Engineer: The target is a carrier domain-containing protein from an unclassified Streptomyces.

Target sequence: MSVSKQAFTDERAPYDEFMKELWAEVLGVEIDYDRGFLDNGGDSFRAVQIVNRVFEETGKEIDYLDVLEAQSPGALSRLLASAPSGR

Starting minibinder: MSEKERESKRIARRLLLRIHELGEKYGKPFTNEQAIEIFEILSRHAGELTDEEIEKVLEKIEEALKTGSPEELLENLEKLIEEVKEESKQ

This is the structural model for those sequences.
């Protein structure tokens, strides 16, 4: 009868769900969470959209190249957690 | 990273989008590797450019894409930027 899937075993950075949803929205596909941005069909244009949306939603700026080179949504989520606010 | 570097990267991102659009306009899209190289070049120079110089750079990029390849553009991009800077001094 238990249906909990996300108890304390998922102690990722606070942006994990945000980043997974953002990648899915911007790329328009189901995301393989173990693959990188380019491997999920990303490109240079979509990477800029990610940077813009992250800034709009969080006030933080991440590097365009970090999006292109991200090995997973989780990796980018953790980078976002450590990123400084743009002021 | 300094505020100047952040500003230059913001400008470079904006320019990369416009350059991407120019590539698509003439049926000459950039590969991701080419886009990264363009971004790195722009990041080194964009913070030094005025809005007028930026528009001139984009005009020269458009002319280059009308007649040549993305690869040729990349080979000449830094020289193209420097030419605009020299032209604007007078």
């Amino acid at each position: 009868m238990s249906v909990s899937k996300q108890a304390f075993t998922d102690e990722r950075a606070p942006y994990d769900e945000f980043m997974k949803e953002l990648w899915a929205e911007v790329l328009g596909v189901e995301i393989d969470y173990d693959r990188g941005f380019l491997d999920n069909g990303g490109d240079s244009f979509r990477a800029v959209q990610i940077v813009n949306r992250v800034f709009e939603e969080t006030g933080k700026e991440i590097d365009y190249l970090d999006v292109l080179e991200a090995q997973s949504p989780g990796a980018l989520s953790r980078l976002l957690a450590s990123a400084p606010s743009g002021r | 990273m300094s505020e100047k570097e952040r500003e230059s990267k913001r400008i470079a991102r904006r320019l990369l989008l416009r350059i991407h659009e120019l590539g698509e306009k003439y049926g000459k899209p950039f590969t991701n590797e080419q886009a990264i190289e363009i971004f790195e070049i722009l990041s080194r120079h964009a913070g030094e450019l005025t809005d007028e110089e930026i528009e001139k750079v984009l005009e020269k990029i458009e002319e280059a894409l009308k007649t040549g390849s993305p690869e040729e553009l990349l080979e000449n991009l830094e020289k193209l930027i420097e030419e605009v800077k020299e032209e604007s001094k007078q």

Analyst: Every structure and outcome here is a computational prediction, and none comes from an assay.

Engineer: The first design is R13H/H20T, both in the binder's first helix. The starting binder has no reliable placement on the target, so neither old residue has known contacts. Does this raise, lower or preserve predicted binding?

Analyst: It lowers it. The binder still finds no definite position, so contacts offer no explanation, and the two mutations cannot be judged separately.

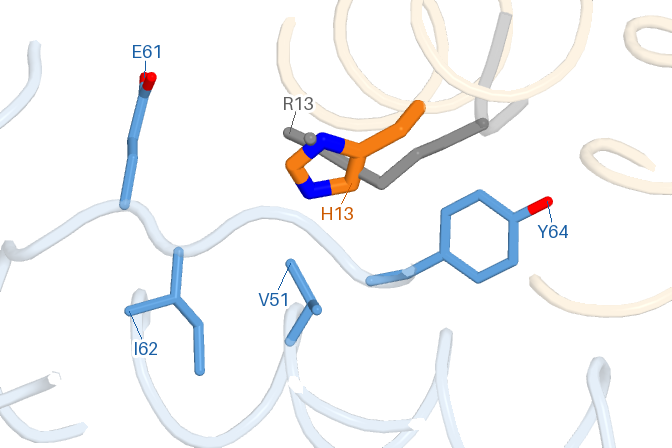
R13H near target V51, E61, I62 and Y64, with the old side chain gray, the new one orange and target residues blue. Throughout, dashed lines are the polar contacts of just the one model drawn; the discussion ignores those that don't recur across predictions.

Engineer: L16Q/E40D changes the first and second helices, again at residues without known partners. Is it a predicted gain or loss?

Analyst: Seemingly a loss, and the placement stays uncertain. Glutamine removes a hydrophobic side chain and aspartate tends to weaken helices, so either could be responsible.

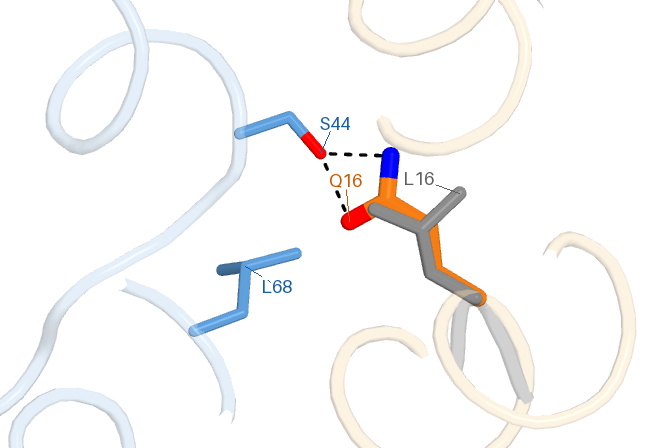
L16Q with target S44 and L68, the old binder overlaid on the new pose.

Engineer: N32K puts a positive charge in the second helix, where the asparagine has no established contact. Is this a worse binder than the running best?

Analyst: Yes, it is predicted to bind worse. With no trustworthy pose for the lysine either, the cause is unclear.

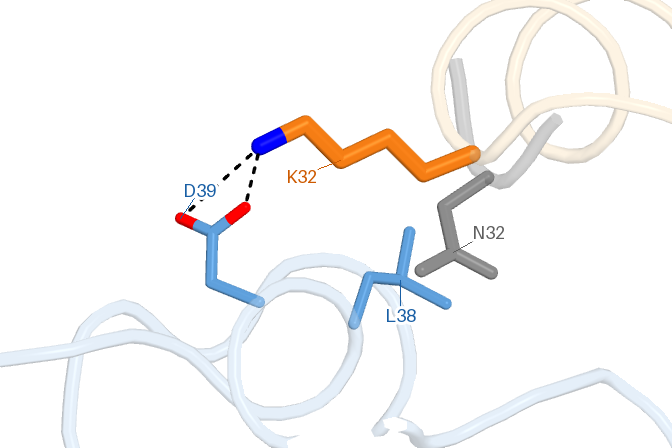
N32K with target L38 and D39, the old binder overlaid on the new pose.

Engineer: R13E/A35R reverses a charge in the first helix and adds one in the second, at positions with no assignable contacts. True or false: predicted binding weakens.

Analyst: True. The model still cannot place the binder, so I can blame neither mutation in particular. The starting sequence remains the running best.

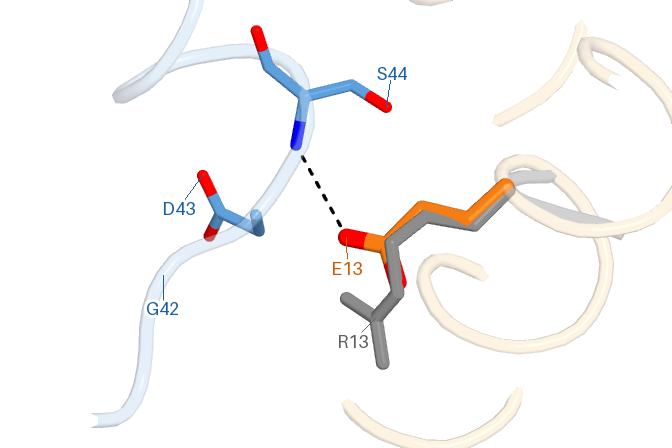
R13E with target G42, D43 and S44, the old binder overlaid on the new pose.

Engineer: L58A shortens a leucine in the third helix, also without known partners. Would it impair recognition of the target?

Analyst: No, predicted recognition improves, and L58A becomes the running best. The binder now takes a defined position, yet A58 makes no lasting contact with the target. The effect is presumably indirect, perhaps a change in how the binder's helices sit together.

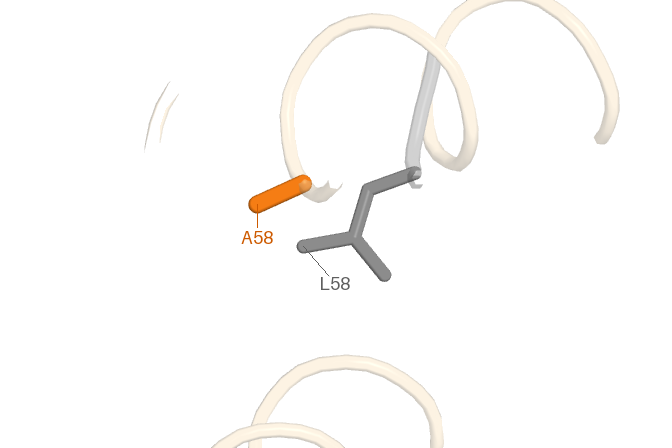
L58A, with no target residue near enough to draw.

Engineer: Next is K9E/R10M, in the first helix. In the running best, binder K9 forms a salt bridge with target D63, while binder R10 lies against target E61 and pairs with its charge. Does expected binding rise, fall or hold?

Analyst: It falls, and the defined pose is lost. Glutamate would face a like charge and methionine cannot form a salt bridge. This acidic target loop probably wants positive partners, though the individual costs are unknown.

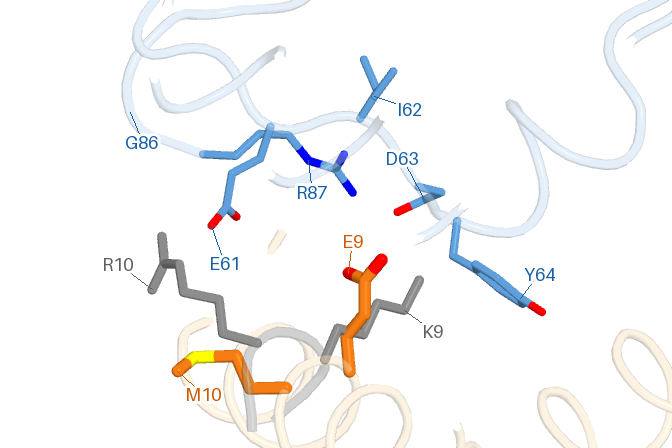
K9E/R10M near target E61, I62, D63 and Y64.

Engineer: Consider H20G/N32S. Binder H20 rests against target F45, and binder N32 touches target D43 and hydrogen bonds to the backbone of target S44. Gain or loss?

Analyst: A predicted loss, with no dependable pose. Glycine strips away the ring and can loosen a helix, while serine may be too short to reach the target backbone. Either could explain it.

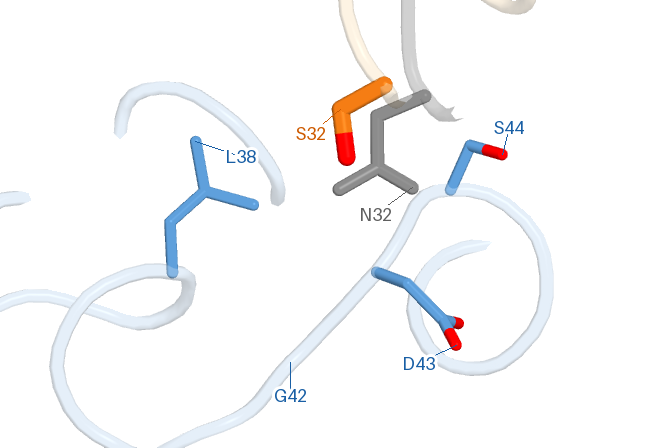
N32S near target L38, G42, D43 and S44.

Engineer: H20F keeps a ring where the binder's histidine meets target F45. Is it worse than the running best?

Analyst: Yes, it is expected to bind worse, and its placement becomes uncertain. Phenylalanine might seem a natural partner for another aromatic ring, but it is larger and lacks histidine's polar nitrogens. The site may need that polarity or that size.

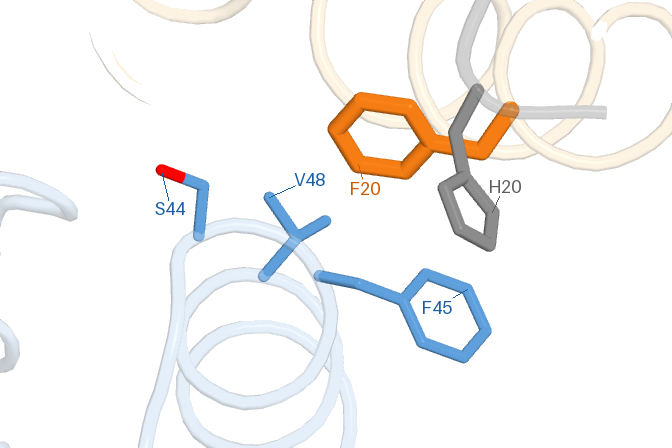
H20F near target S44, F45 and V48.

Engineer: Binder R13, in the first helix, lies across target V48 and V51. True or false: R13S makes a weaker binder.

Analyst: True, predicted binding becomes much weaker, and the pose is no longer reliable. Arginine's long carbon stem can cover hydrophobic residues such as these valines. Serine offers little cover, which this version of the binder apparently cannot afford.

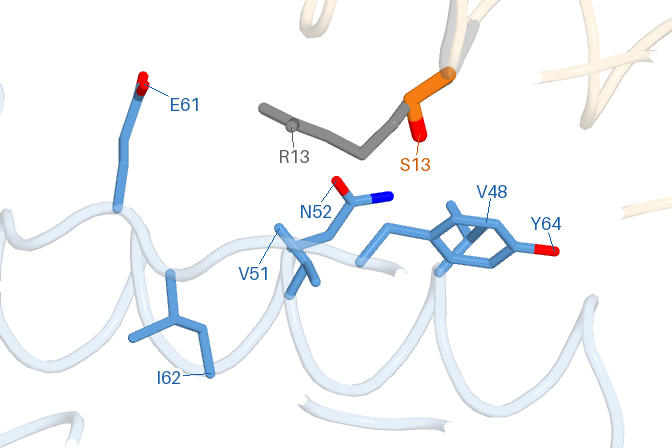
R13S with target V48, V51, N52 and Y64, the variant overlaid on the earlier design's pose.

Engineer: R13S/F39Y removes the same arginine from those valines and adds a hydroxyl to binder F39, which sits in the second helix against target Y64 and L65. Would recognition be impaired?

Analyst: No, it is predicted to improve, and both mutations carry forward. Binder Y39 keeps the ring's contacts and adds a hydrogen bond to target D63, while binder S13 only grazes target V48, V51, N52 and Y64. The first helix also settles differently: L16 moves from target F45 to target V48, L17 meets target F45, and H20 hydrogen bonds to target S44.

Since R13S alone does so badly, the tyrosine makes the difference here, plausibly by anchoring the second helix. Whether serine helps once tyrosine is present is untested.

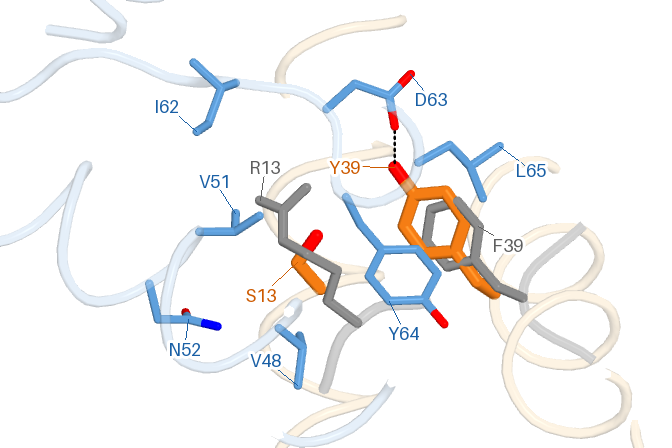
R13S/F39Y near target V48, V51, N52, D63, Y64 and L65.

Engineer: Y39L replaces the binder tyrosine that bonds to target D63 and leans on target Y64 and L65. Does that raise, lower or preserve modelled binding?

Analyst: It lowers it sharply, leaving no credible pose. Leucine is hydrophobic but has neither the flat ring nor the hydroxyl. Together with the phenylalanine result, this suggests that hydrophobicity alone is not enough here.

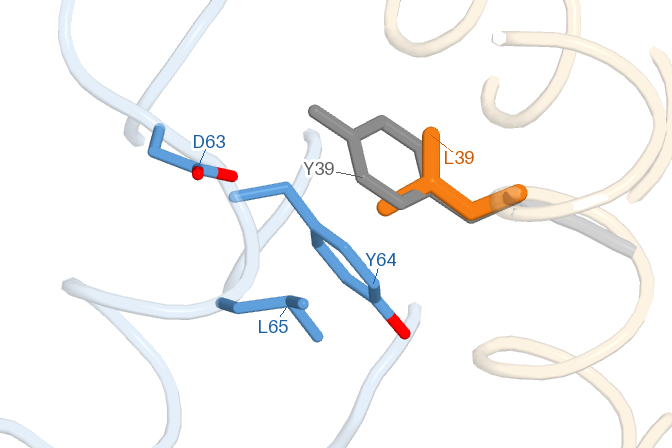
Y39L with target D63, Y64 and L65, the variant overlaid on the earlier design's pose.

Engineer: G47A adds a methyl group in the binder's second helix, where the glycine has no persistent contact with the target. Gain or loss?

Analyst: A predicted gain, making this the running best. The alanine stays off the target too, and binder R6 actually loses contact with target P84, so contacts do not explain the gain. Alanine favors helices more than glycine does and may steady the fold.

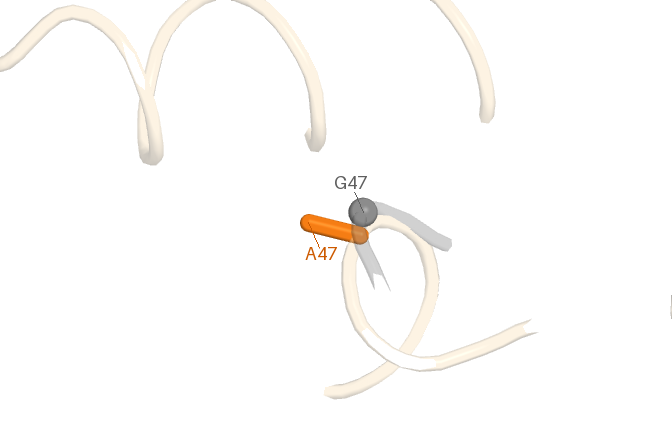
G47A, with no target residue near enough to draw.

Engineer: H20F returns on this newer background, where the binder's histidine hydrogen bonds to target S44 and touches both S44 and F45. Is it worse than the running best?

Analyst: Yes, it is predicted to bind far worse. The phenylalanine contacts target S44, F45 and V48, but cannot make the hydrogen bond. Binder N32 gains a hydrogen bond to target S44 yet leaves target D43, and binder E21 and E24 both leave target F45. The larger, nonpolar ring seems to disturb its neighbors' fit, so reaching more of the target does not pay.

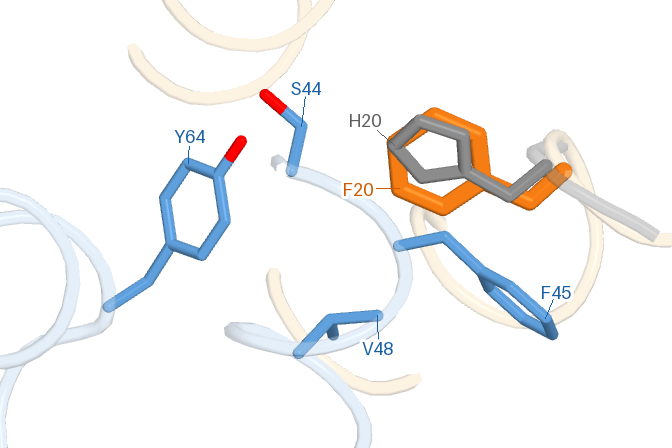
H20F near target S44, F45, V48 and Y64.

Engineer: Binder N32 still touches target D43 and bonds to the backbone of target S44. True or false: N32D weakens binding.

Analyst: True, according to the prediction. The aspartate keeps those contacts and adds another hydrogen bond to target S44, but binder E21 and E24 lose touch with target F45. A negative charge beside target D43 may force a small shift that costs more than the new bond returns.

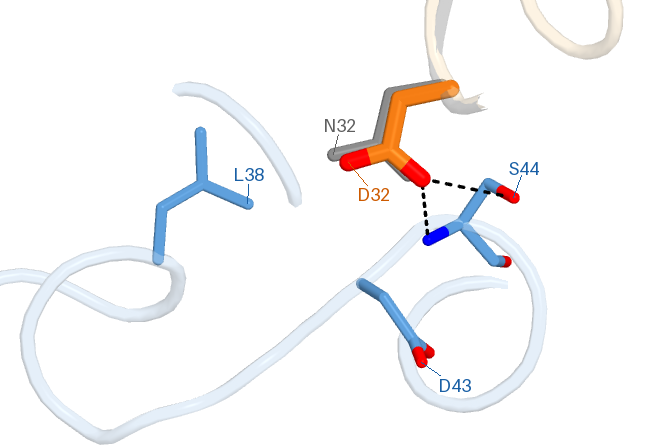
N32D near target L38, D43 and S44.

Engineer: F30P/N32D combines that replacement of the asparagine facing target D43 and S44 with a proline in the loop before the second helix. Binder F30 has no stable target contact. Would recognition suffer?

Analyst: No, predicted recognition improves, and both mutations join the running best. Binder P30 stays clear of the target. Binder D32 nestles against target D43 and S44 and keeps the backbone hydrogen bond. This time binder E21 and E24 stay on target F45, binder R6 regains target P84, and binder K9 lies closer along target D63.

Because N32D alone loses, the proline tips the balance, perhaps by stiffening the loop so that the aspartate fits without displacing the first helix. F30P alone is untested, so the aspartate's own value is uncertain.

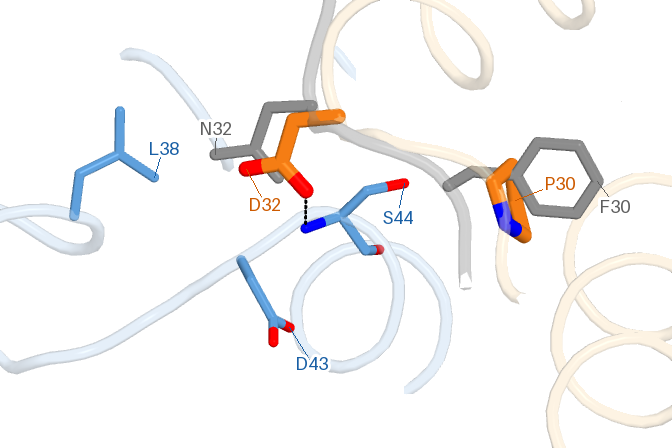
F30P/N32D near target L38, D43 and S44.

Engineer: P29N changes the neighboring proline in that binder loop, which has no regular contact with the target. Does predicted binding rise, fall or hold?

Analyst: It holds about level, so the mutation is not kept. The asparagine does not engage the target either, and this position seems tolerant of a more flexible residue.

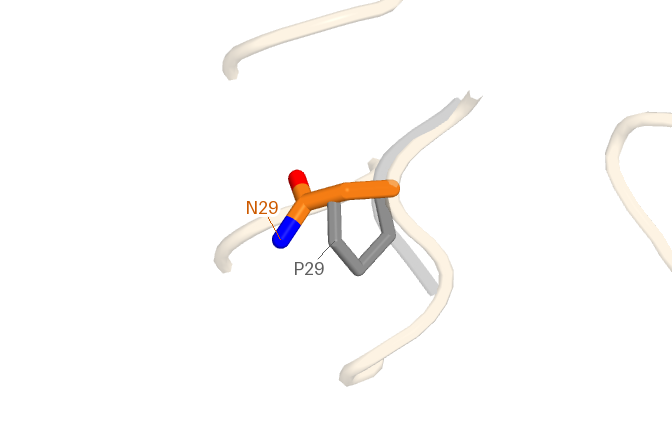
P29N, with no target residue near enough to draw.

Engineer: Which design is best overall?

Analyst: The one carrying R13S/F30P/N32D/F39Y/G47A/L58A. It is predicted to bind far better than the start, with a confidently modelled interface.

Its sequence: MSEKERESKRIASRLLLRIHELGEKYGKPPTDEQAIEIYEILSRHAAELTDEEIEKVAEKIEEALKTGSPEELLENLEKLIEEVKEESKQ

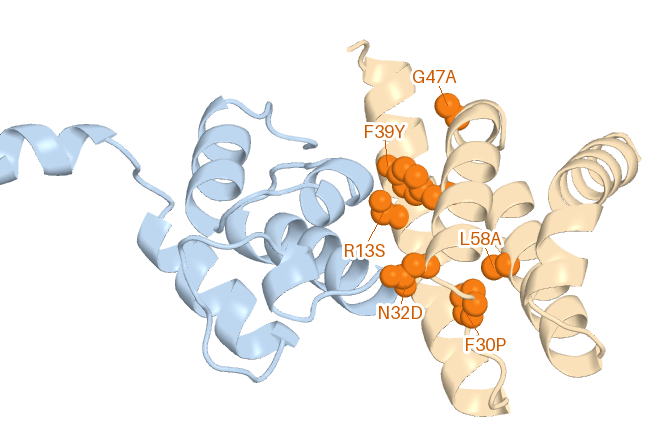
The whole final complex, with the target pale blue, the binder pale orange and the side chains that differ from the start as orange spheres.

Engineer: What does this target want from a binder?

Analyst: The predictions favor a hydrophobic center with specific polar partners around it. Binder L16 and L17 cover target F45, V48, N52 and Y64 between them, and binder I36 meets target Y64, L65 and L68. Binder position 39 does best as tyrosine, with its ring on target Y64 and L65 and its hydroxyl bonded to target D63.

On one side, the predictions favor positive residues at binder 9 and 10, facing target D63 and E61. On the other, they favor histidine at binder 20, bonded to target S44, with binder E21 and E24 flanking target F45. Binder 32 suits a short hydrogen bond acceptor for the backbone of target S44: asparagine, or aspartate when proline occupies position 30. Away from the interface, alanines at binder 47 and 58 help, probably through the fold.

The predictions argue against phenylalanine at binder 20, leucine at 39, and removing both positive charges at 9 and 10. They also warn against judging a mutation out of context, since R13S and N32D each lose alone yet belong to the best design.